# Reshaping an antibody's interface with a DUF2147 protein

The antibody Fv followed here covers a patch of strands and short loops on its target, a DUF2147 domain-containing protein. One part of the patch offers glycines and tyrosines, the other methionines and small nonpolar side chains, and lysines add positive charge to both.

Target sequence: MMTIFRKTILGVAAIAMTGMGASTAAFADNADEVLGTWLRPNFGWHIEFAMCKDDPSKMCGEVISGEGTDKTTGGPVVGVKMLFNMHKSDDGSKWIGKMYDPKGGGTYYGKVKLLEDGRTKMSGCMMKVACKSEKWTRVVAD

Starting design: VH: QVQLVQSGAEVKKPGASVKVSCKAFGYTITHSVIHWVRQAPGQGLEWVGWIVFFWGSTNYAQKFQGRVTMTRDTSISTAYMELSRLRSDDTAVYYCARTIYDIPGMDIWGQGTMVTVSS VL: DIQMTQSPSSVSASVGDRVTIACRASESIGSDLNWYQQRPGKAPQLLIYAASTLQSGVPSRFSGSGSGTDFTLTINSLQPEDFATYYCQQTDRPPFTFGGGTKLEIK

A model of the two together, with the target as the first chain:
């Protein structure tokens, strides 16, 4: 059973996780693959996902370029933090935590998940189950 | 001060409809969920449903599906619950209550609206 | 739907007593359990959310514990103002059902 998963982990070992080698479990431990720069298509914003400066076990996200204003402050959207100390889900498939959307000014229970097509699914939820989501595309450096 | 203020008591006949309002004061209602909870005389609390104020999306307990409609008016910070085809067993106090991101409990309640359904 | 069963349905106690109230969910709800106090003729008030987190302004004699399906509200050193009806509520998934209530009466 576990031998089938060797090929999957070997195919991703250089990017996702290298600590266990070829025999690592079947669970998609691909949460770290969301690190980097993402395009929010409807607004043209670039958002950088990185480990938090204050806690390198957590993920943070910040608008690094784009036009527009933060609904809450009225100031520029660049520099606004959107993801706050996100932690990995128990199954390792996604990041979970506080999410702020400067477009509408709301704060949500956020979920960030890498999709098989290479996009991220960004979900903001109220009461855990009332969710809206968007799909963001990776920004490839020139 | 933060509060939710509801419309006044209603007396209705069976088969009629009632619409209860819930207006927010002292906070921005936009980023909250407004729940409706009822309590028949001498009975416990019963969850009717919610409206996510910003999105307008709703969720109703199955018992009320097809008879309840929850709406809001963003310009006056007010949520509404309408219950149609009233029966005598809909006689209850109807409360609105909020939840916000950081507190997943209903931390502010309206004063309640008594709805009496009698022939 | 998740059924919430409270016990006892009523309890008679004296000022200074320790009282515990149980709440059981028909399915696991993690820690998504709230407790409310309702005095006669008044709206409910939030006491505890997330099973054990005390709402701002609630006296420290109230505490909550439990996870999964079994939860407890404890009132230490009962005061005259604590004679009320207590409800649990799950908020794991809709409908956000309440327990049947526990009426706490003065002995």
């Amino acid at each position: 059973m576990m031998t089938i998963f060797r090929k999957t982990i070997l195919g991703v070992a250089a990017i996702a996780m290298t600590g266990m080698g070829a025999s690592t479990a079947a669970f998609a431990d691909n949460a770290d693959e969301v690190l980097g720069t993402w395009l929010r298509p409807n607004f043209g914003w670039h958002i950088e996902f990185a480990m938090c400066k204050d806690d390198p076990s957590k993920m943070c996200g910040e608008v690094i370029s784009g036009e527009g204003t933060d609904k809450t402050t009225g100031g520029p959207v660049v520099g606004v933090k959107m993801l706050f100390n996100m932690h990995k889900s128990d199954d390792g498939s996604k990041w979970i935590g506080k999410m702020y959307d400067p477009k509408g000014g709301g704060t949500y229970y956020g979920k960030v998940k890498l999709l098989e097509d290479g996009r991220t699914k960004m979900s903001g939820c109220m009461m855990k189950v009332a969710c809206k989501s968007e799909k963001w595309t990776r920004v490839v450096a020139d | 001060q933060v509060q939710l203020v509801q419309s006044g008591a209603e007396v209705k006949k069976p088969g009629a409809s009632v619409k209860v309002s819930c207006k927010a004061f002292g906070y921005t209602i936009t980023h909250s969920v407004i729940h409706w909870v009822r309590q028949a005389p001498g009975q416990g609390l019963e969850w009717v449903g919610w409206i996510v104020f910003f999105w307008g999306s709703t969720n109703y307990a199955q018992k009320f599906q097809g008879r309840v409609t929850m709406t809001r008016d963003t310009s006056i910070s007010t949520a509404y619950m309408e219950l149609s085809r009233l029966r005598s067993d809909d006689t209850a106090v109807y409360y609105c209550a909020r939840t916000i991101y950081d507190i997943p409990g209903m931390d502010i309640w309206g004063q309640g609206t008594m709805v009496t359904v009698s022939s | 739907d998740i059924q919430m069963t409270q016990s006892p349905s009523s309890v008679s106690a004296s000022v200074g007593d320790r009282v515990t109230i149980a709440c059981r969910a028909s399915e696991s709800i993690g820690s998504d359990l709230n407790w409310y106090q309702q005095r006669p003729g008044k709206a409910p008030q939030l006491l505890i959310y997330a099973a054990s987190t005390l709402q701002s302004g609630v006296p420290s004699r109230f505490s909550g514990s439990g996870s999964g399906t079994d939860f407890t509200l404890t009132i230490n050193s009962l005061q005259p103002e604590d004679f009320a009806t207590y409800y649990c509520q799950q908020t794991d998934r809709p409908p956000f059902t309440f327990g049947g209530g526990t009426k706490l009466e003065i002995k």

All structures and binding effects here are computed, not measured. Antibody residues carry the prefix H: for the heavy chain or L: for the light chain, while target residues have none. Numbering is sequential along each chain rather than following an antibody scheme. Each mutant is built on the best design so far and compared with it.

## 1. H:Phe54→Tyr and H:Thr99→Leu

With H:Phe54→Tyr and H:Thr99→Leu, predicted binding deteriorates sharply from the starting design. Beforehand, H:Phe54 in CDR-H2 only grazes Tyr108, and H:Thr99 in CDR-H3 rests against Met127. The mutant cannot be placed reliably on the target, so its contacts are unknown. The larger leucine may crowd Met127, but its effect cannot be separated from that of the added tyrosine hydroxyl. Neither replacement is kept.

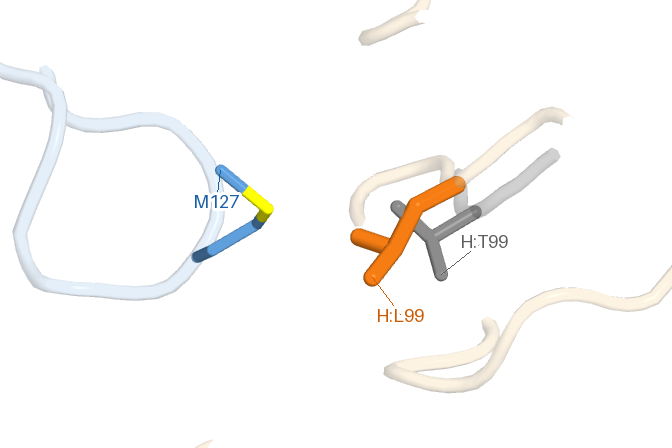
H:Thr99→Leu beside Met127, with the old side chain in gray, the new one in orange and the target in blue. These views use one predicted model apiece and draw its polar contacts as dashes; a bond that most other predictions lack is treated as absent in the text.

## 2. H:Val52→Ile and H:Trp55→Phe

Given H:Val52→Ile and H:Trp55→Phe, both in CDR-H2, computed binding drops steeply. H:Val52 makes only glancing contact with Met126 and Ala130, whereas H:Trp55 spreads across Tyr108, Met126, Ala130, Cys131 and Lys132. The pair enlarges one side chain and shrinks the other, and no dependable bound structure emerges to show which matters more. The starting design stays.

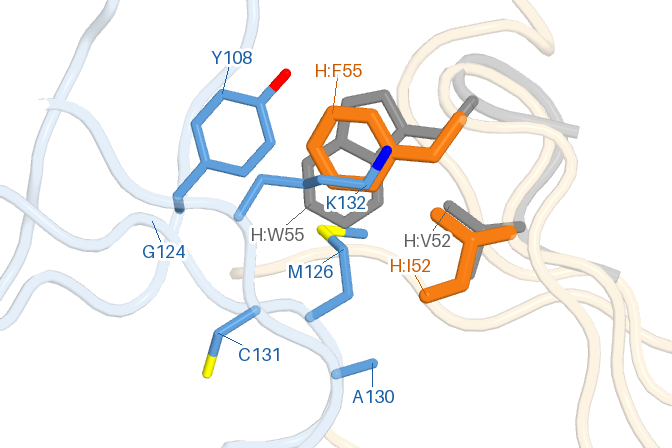
H:Trp55→Phe and H:Val52→Ile near Tyr108, Met126, Ala130, Cys131 and Lys132.

## 3. H:Thr99→Gln and L:Phe96→Trp

Modeling suggests that, upon H:Thr99→Gln and L:Phe96→Trp, the binder loses much of its affinity. Both original residues, from CDR-H3 and CDR-L3, touch Met127. Both replacements are bigger and may leave the methionine too little room, although the mutant's placement is too uncertain to confirm this. The pair is discarded.

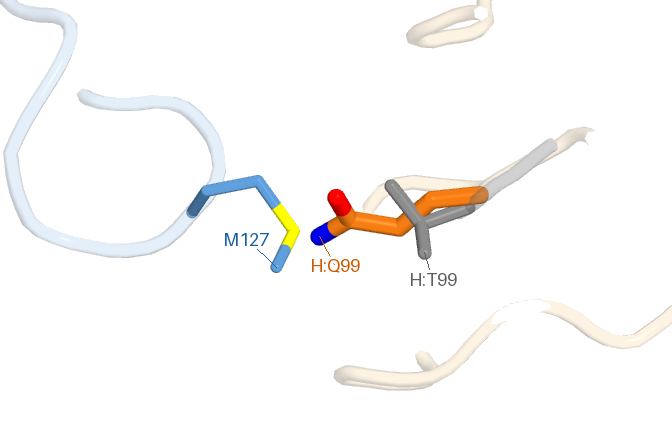
H:Thr99→Gln beside Met127, with the mutant laid onto the earlier design's pose.

## 4. H:Trp55→Phe

The binder is altered by H:Trp55→Phe alone, and its predicted grip loosens. Phenylalanine still meets Cys131 and Lys132 but gives up Tyr108, Met126 and Ala130. A single ring appears too small to span the surface that tryptophan's fused rings cover. The loss is milder than in mutant 2, suggesting that H:Val52→Ile adds to the harm there. H:Trp55 stays.

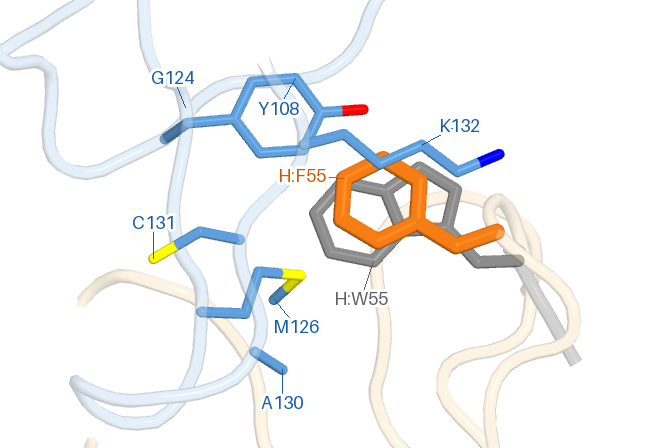
H:Trp55→Phe among Tyr108, Gly124, Met126, Ala130, Cys131 and Lys132.

## 5. L:Ile29→Val and L:Asp32→Glu

The expected outcome of L:Ile29→Val and L:Asp32→Glu, both in CDR-L1, is a gain in binding. Position L:29 has no lasting contact with the target in either form. L:Glu32 preserves the aspartate's salt bridge to Lys128 and, being one methylene longer, also lies against that lysine. Meanwhile, L:Asp92 loses its own salt bridge to Lys128.

Glutamate's reach is a plausible explanation, though valine could contribute by adjusting the loop. Both replacements are carried forward.

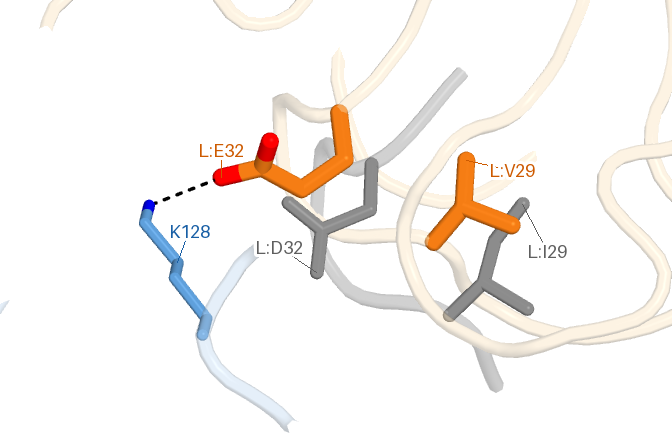
L:Asp32→Glu and L:Ile29→Val, shown with Lys128.

## 6. H:Pro104→Asn

For H:Pro104→Asn in CDR-H3, the prediction is enhanced binding. Proline merely brushes Tyr109 and Met127. Asparagine settles against both and forms a hydrogen bond to Tyr109, while the backbone of H:Asp102 gains one to the same tyrosine. The amide offers polar groups that proline lacks, and removing the rigid ring may let the loop fit more closely. This mutant becomes the best design so far.

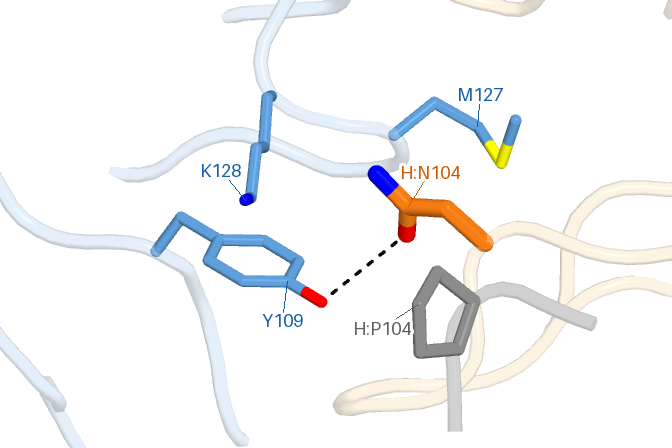
H:Pro104→Asn with Tyr109, Met127 and Lys128.

## 7. H:Asp102→Leu and H:Asn104→Asp

With H:Asp102→Leu and H:Asn104→Asp, predicted binding holds roughly steady. Leucine keeps the hydrogen bond from H:102 to Tyr109, which uses the backbone. Aspartate, close to asparagine in shape, reproduces the contacts of H:104 with Tyr109 and Met127. Elsewhere, H:His35 loses touch with Met127. The replacements may each be neutral or may offset one another, and neither is adopted.

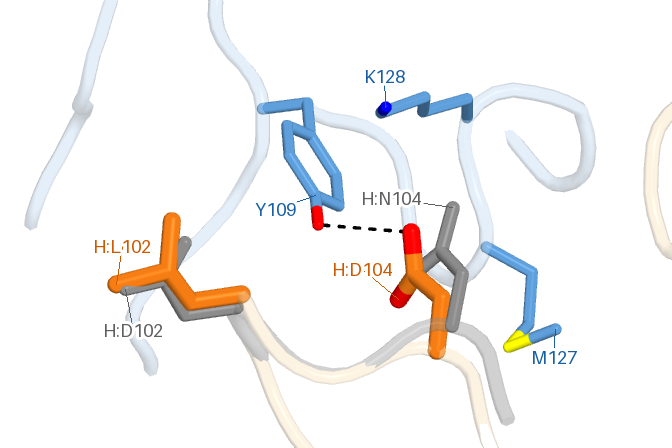
H:Asn104→Asp and H:Asp102→Leu near Tyr109, Met127 and Lys128.

## 8. H:His31→Phe

Given H:His31→Phe in CDR-H1, computed binding falls a long way. In the best design so far, histidine lies over Gly105 and Gly106 and hydrogen-bonds to the backbone of Gly104. Phenylalanine still covers Gly105 and Gly106 and also reaches Met126, but its ring cannot make that bond.

H:Asp102 and H:Asn104 also lose their hydrogen bonds to Tyr109, and L:Thr91 parts from Met127. Glycines leave the backbone exposed, which probably suits a polar ring better than a hydrocarbon one. Histidine stays.

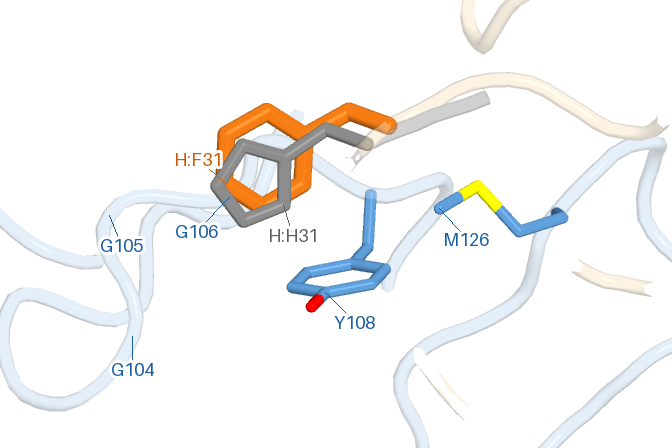
H:His31→Phe with Gly104, Gly105, Gly106, Tyr108 and Met126.

## 9. H:Asp102→Ser

Modeling suggests that the binder loses affinity upon H:Asp102→Ser. The backbone hydrogen bond to Tyr109 survives, so the contacts do not explain the loss. Charge is one possibility: this mutant removes a negative charge from CDR-H3, whereas mutant 7 only moves it along the loop. Aspartate is retained.

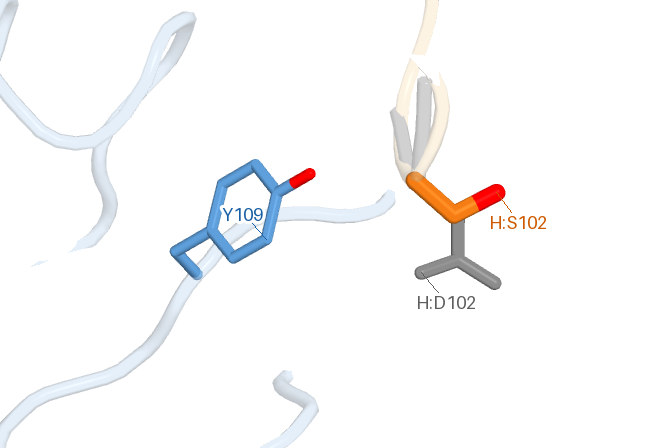
H:Asp102→Ser beside Tyr109.

## 10. H:Tyr101→Trp

The binder receives H:Tyr101→Trp in CDR-H3, and its modeled grip becomes far looser. Tyrosine lies along Lys98, Thr107, Tyr108 and Tyr109. Tryptophan keeps these partners and adds Met126, yet the hydrogen bonds from H:His31 to Gly104 and from H:Asp102 and H:Asn104 to Tyr109 disappear. The bulkier ring seems to gain contact by displacing its neighbors, so it pays to inspect the whole interface after a replacement. Tyrosine stays.

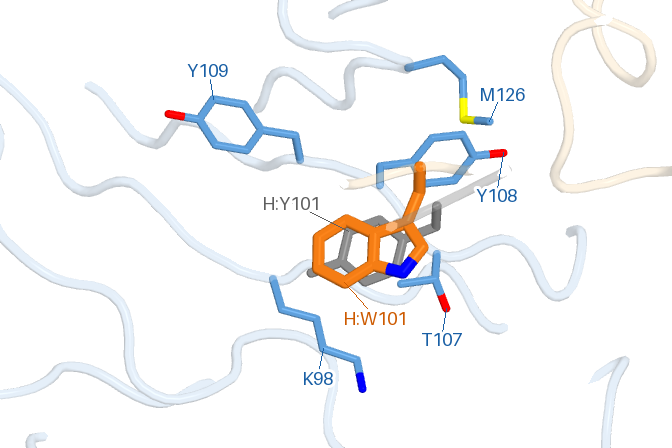
H:Tyr101→Trp among Lys98, Thr107, Tyr108, Tyr109 and Met126.

## 11. H:His31→Arg

The predicted outcome of H:His31→Arg is a large loss of binding. Arginine only skims Gly105 and Met126, and the bond to Gly104 is gone. H:Asn104 gains a hydrogen bond to the Met127 backbone, but H:Trp55 leaves Ala130, H:Tyr101 leaves Lys98, and H:Asp102 no longer bonds to Tyr109. Although arginine can donate hydrogen bonds, its long, charged chain seems a poor substitute for a compact ring. It is not kept.

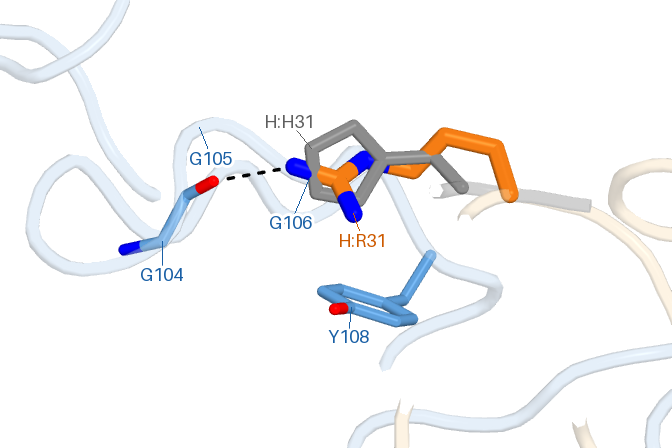
H:His31→Arg with Gly104, Gly105, Gly106 and Tyr108.

## 12. H:Tyr101→His

For H:Tyr101→His, the prediction is greatly reduced binding. Tyrosine's broad contact dwindles to faint touches on Thr107, Met126 and Met127. The hydrogen bonds from H:Asp102 and H:Asn104 to Tyr109 again vanish, and H:Trp55 slips off Ala130. Since a larger and a smaller ring both fare badly, this site appears to need a close match in shape. H:Tyr101 remains.

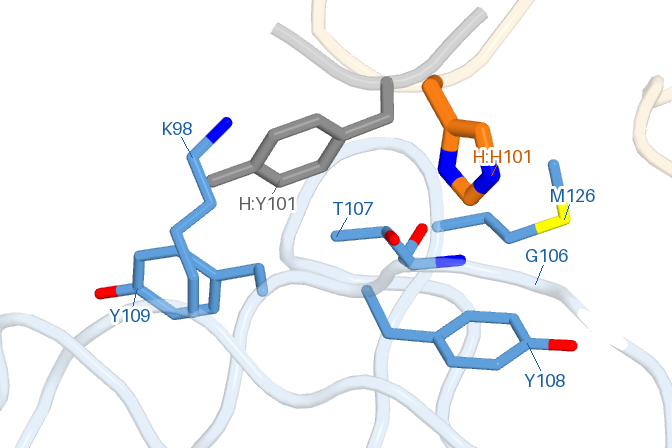
H:Tyr101→His near Lys98, Thr107, Tyr108, Tyr109 and Met126.

## 13. H:Thr28→Asp

With H:Thr28→Asp in CDR-H1, predicted binding improves over the best design so far. Neither residue touches the target consistently, so no direct contact accounts for the gain. The new negative charge might attract the target's lysines from a distance or influence the shape of the loop. The replacement is carried forward.

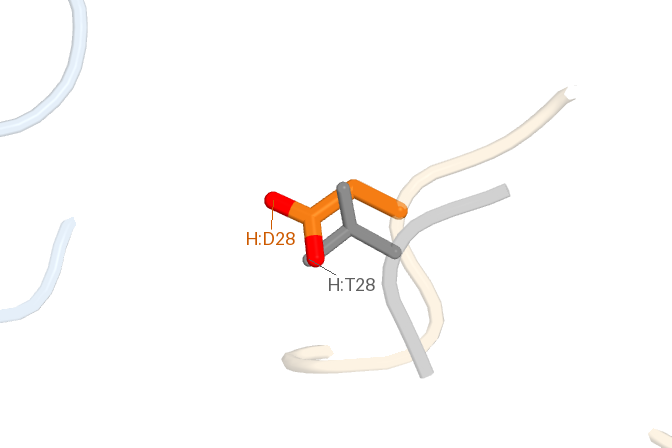
H:Thr28→Asp, with no target residue close enough to be drawn.

## 14. H:His31→Ser

Given H:His31→Ser, computed binding drops. Serine stays against Gly106 but loses Gly105 and the hydrogen bond to Gly104. Elsewhere, H:Trp50 gains contact with Met127. Serine is polar but probably too short, and together with the phenylalanine and arginine results this suggests that histidine's shape and hydrogen bonding both matter. The mutant is set aside.

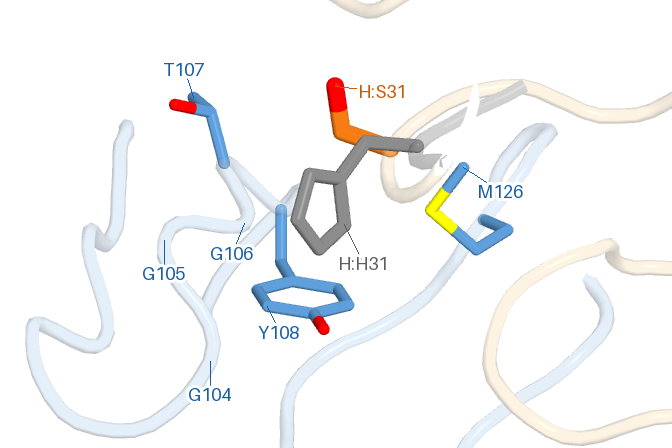
H:His31→Ser with Gly104, Gly105, Gly106, Thr107, Tyr108 and Met126.

## 15. H:Val52→Leu

Modeling suggests that, upon H:Val52→Leu, the binder retains about the same affinity. Valine sits at the fringe of Met126 and Ala130, while the longer leucine makes firm contact with Met126. H:Trp50 picks up Met127, and H:Asn104 gains a hydrogen bond to that residue's backbone but loses its snug fit against Tyr109. These changes appear to balance, and valine stays.

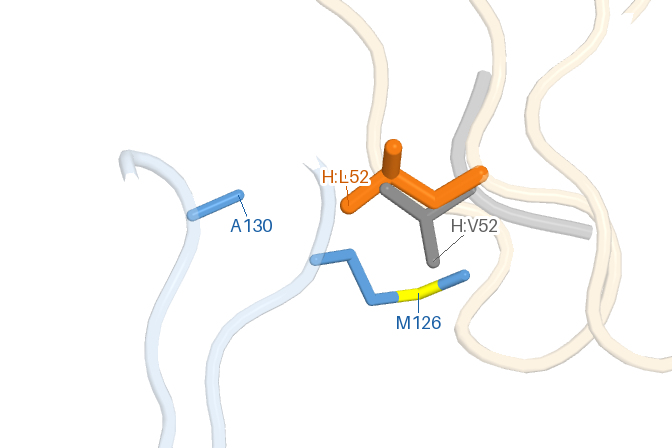
H:Val52→Leu beside Met126 and Ala130.

## 16. H:Trp55→Tyr

The binder is altered by H:Trp55→Tyr, and its predicted grip weakens severely. Tyrosine holds only Lys132, abandoning Tyr108, Met126, Ala130 and Cys131. A contact gained between L:Pro94 and Val129 does not compensate. As with phenylalanine, the single ring covers less surface, and the hydroxyl may be an added burden on this largely nonpolar site. Tryptophan is retained.

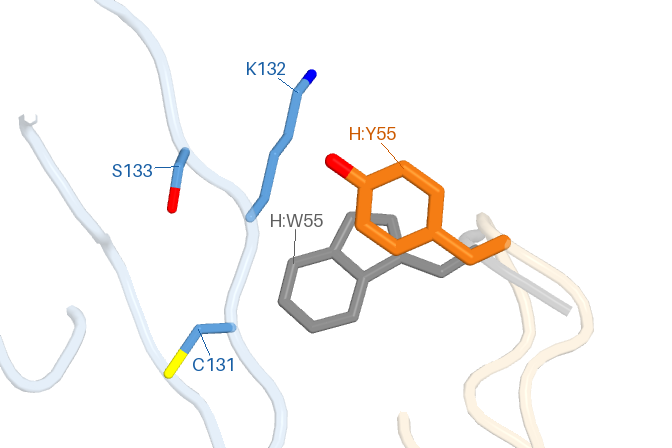
H:Trp55→Tyr near Cys131, Lys132 and Ser133, with the old binder laid onto the new pose.

## The best design overall

Mutant 13 is the best design, combining L:Ile29→Val, L:Asp32→Glu, H:Pro104→Asn and H:Thr28→Asp. It is predicted to bind far better than the starting design, and its interface is modeled with confidence.

Final design: VH: QVQLVQSGAEVKKPGASVKVSCKAFGYDITHSVIHWVRQAPGQGLEWVGWIVFFWGSTNYAQKFQGRVTMTRDTSISTAYMELSRLRSDDTAVYYCARTIYDINGMDIWGQGTMVTVSS VL: DIQMTQSPSSVSASVGDRVTIACRASESVGSELNWYQQRPGKAPQLLIYAASTLQSGVPSRFSGSGSGTDFTLTINSLQPEDFATYYCQQTDRPPFTFGGGTKLEIK

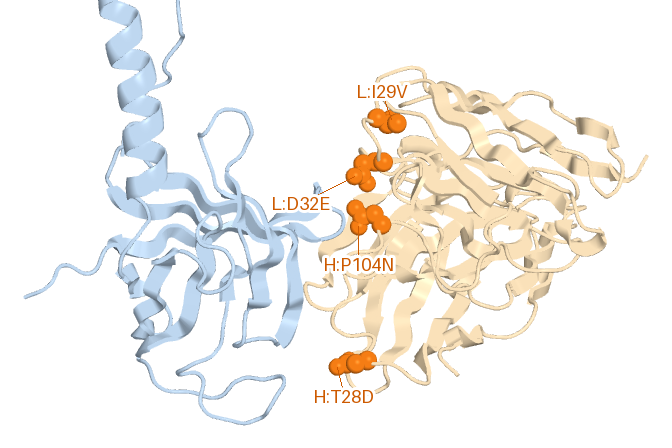
The whole final complex, with the target in pale blue, the binder in pale orange and the side chains that differ from the start as orange spheres.

## What this target wants from a binder

The predictions favor aromatic side chains matched closely to their sites. Tryptophan at H:55 spans Tyr108, Met126 and the strand from Ala130 to Lys132. Tyrosine at H:101 fits against Lys98 and Thr107 to Tyr109. Histidine at H:31 covers the glycine stretch and bonds to its backbone.

Around these anchors, the models favor a small hydrogen-bonding residue at H:104 facing Tyr109, with asparagine preferred to proline. They also favor aspartate over serine at H:102, and over threonine at H:28, outside the direct interface. Glutamate at L:32 pairs with Lys128, though its predicted benefit is seen only together with valine at L:29.

Met127 is surrounded by H:Val33, H:His35, H:Thr99, H:Asn104, L:Thr91 and L:Phe96. Extra bulk at H:99 or L:96 looks risky, although that evidence comes from paired replacements, while H:52 accepts either valine or leucine. Above all, the predictions argue against shrinking H:Trp55, resizing H:Tyr101, replacing H:His31, or adding nonpolar contact at the expense of the hydrogen bonds to Gly104 and Tyr109.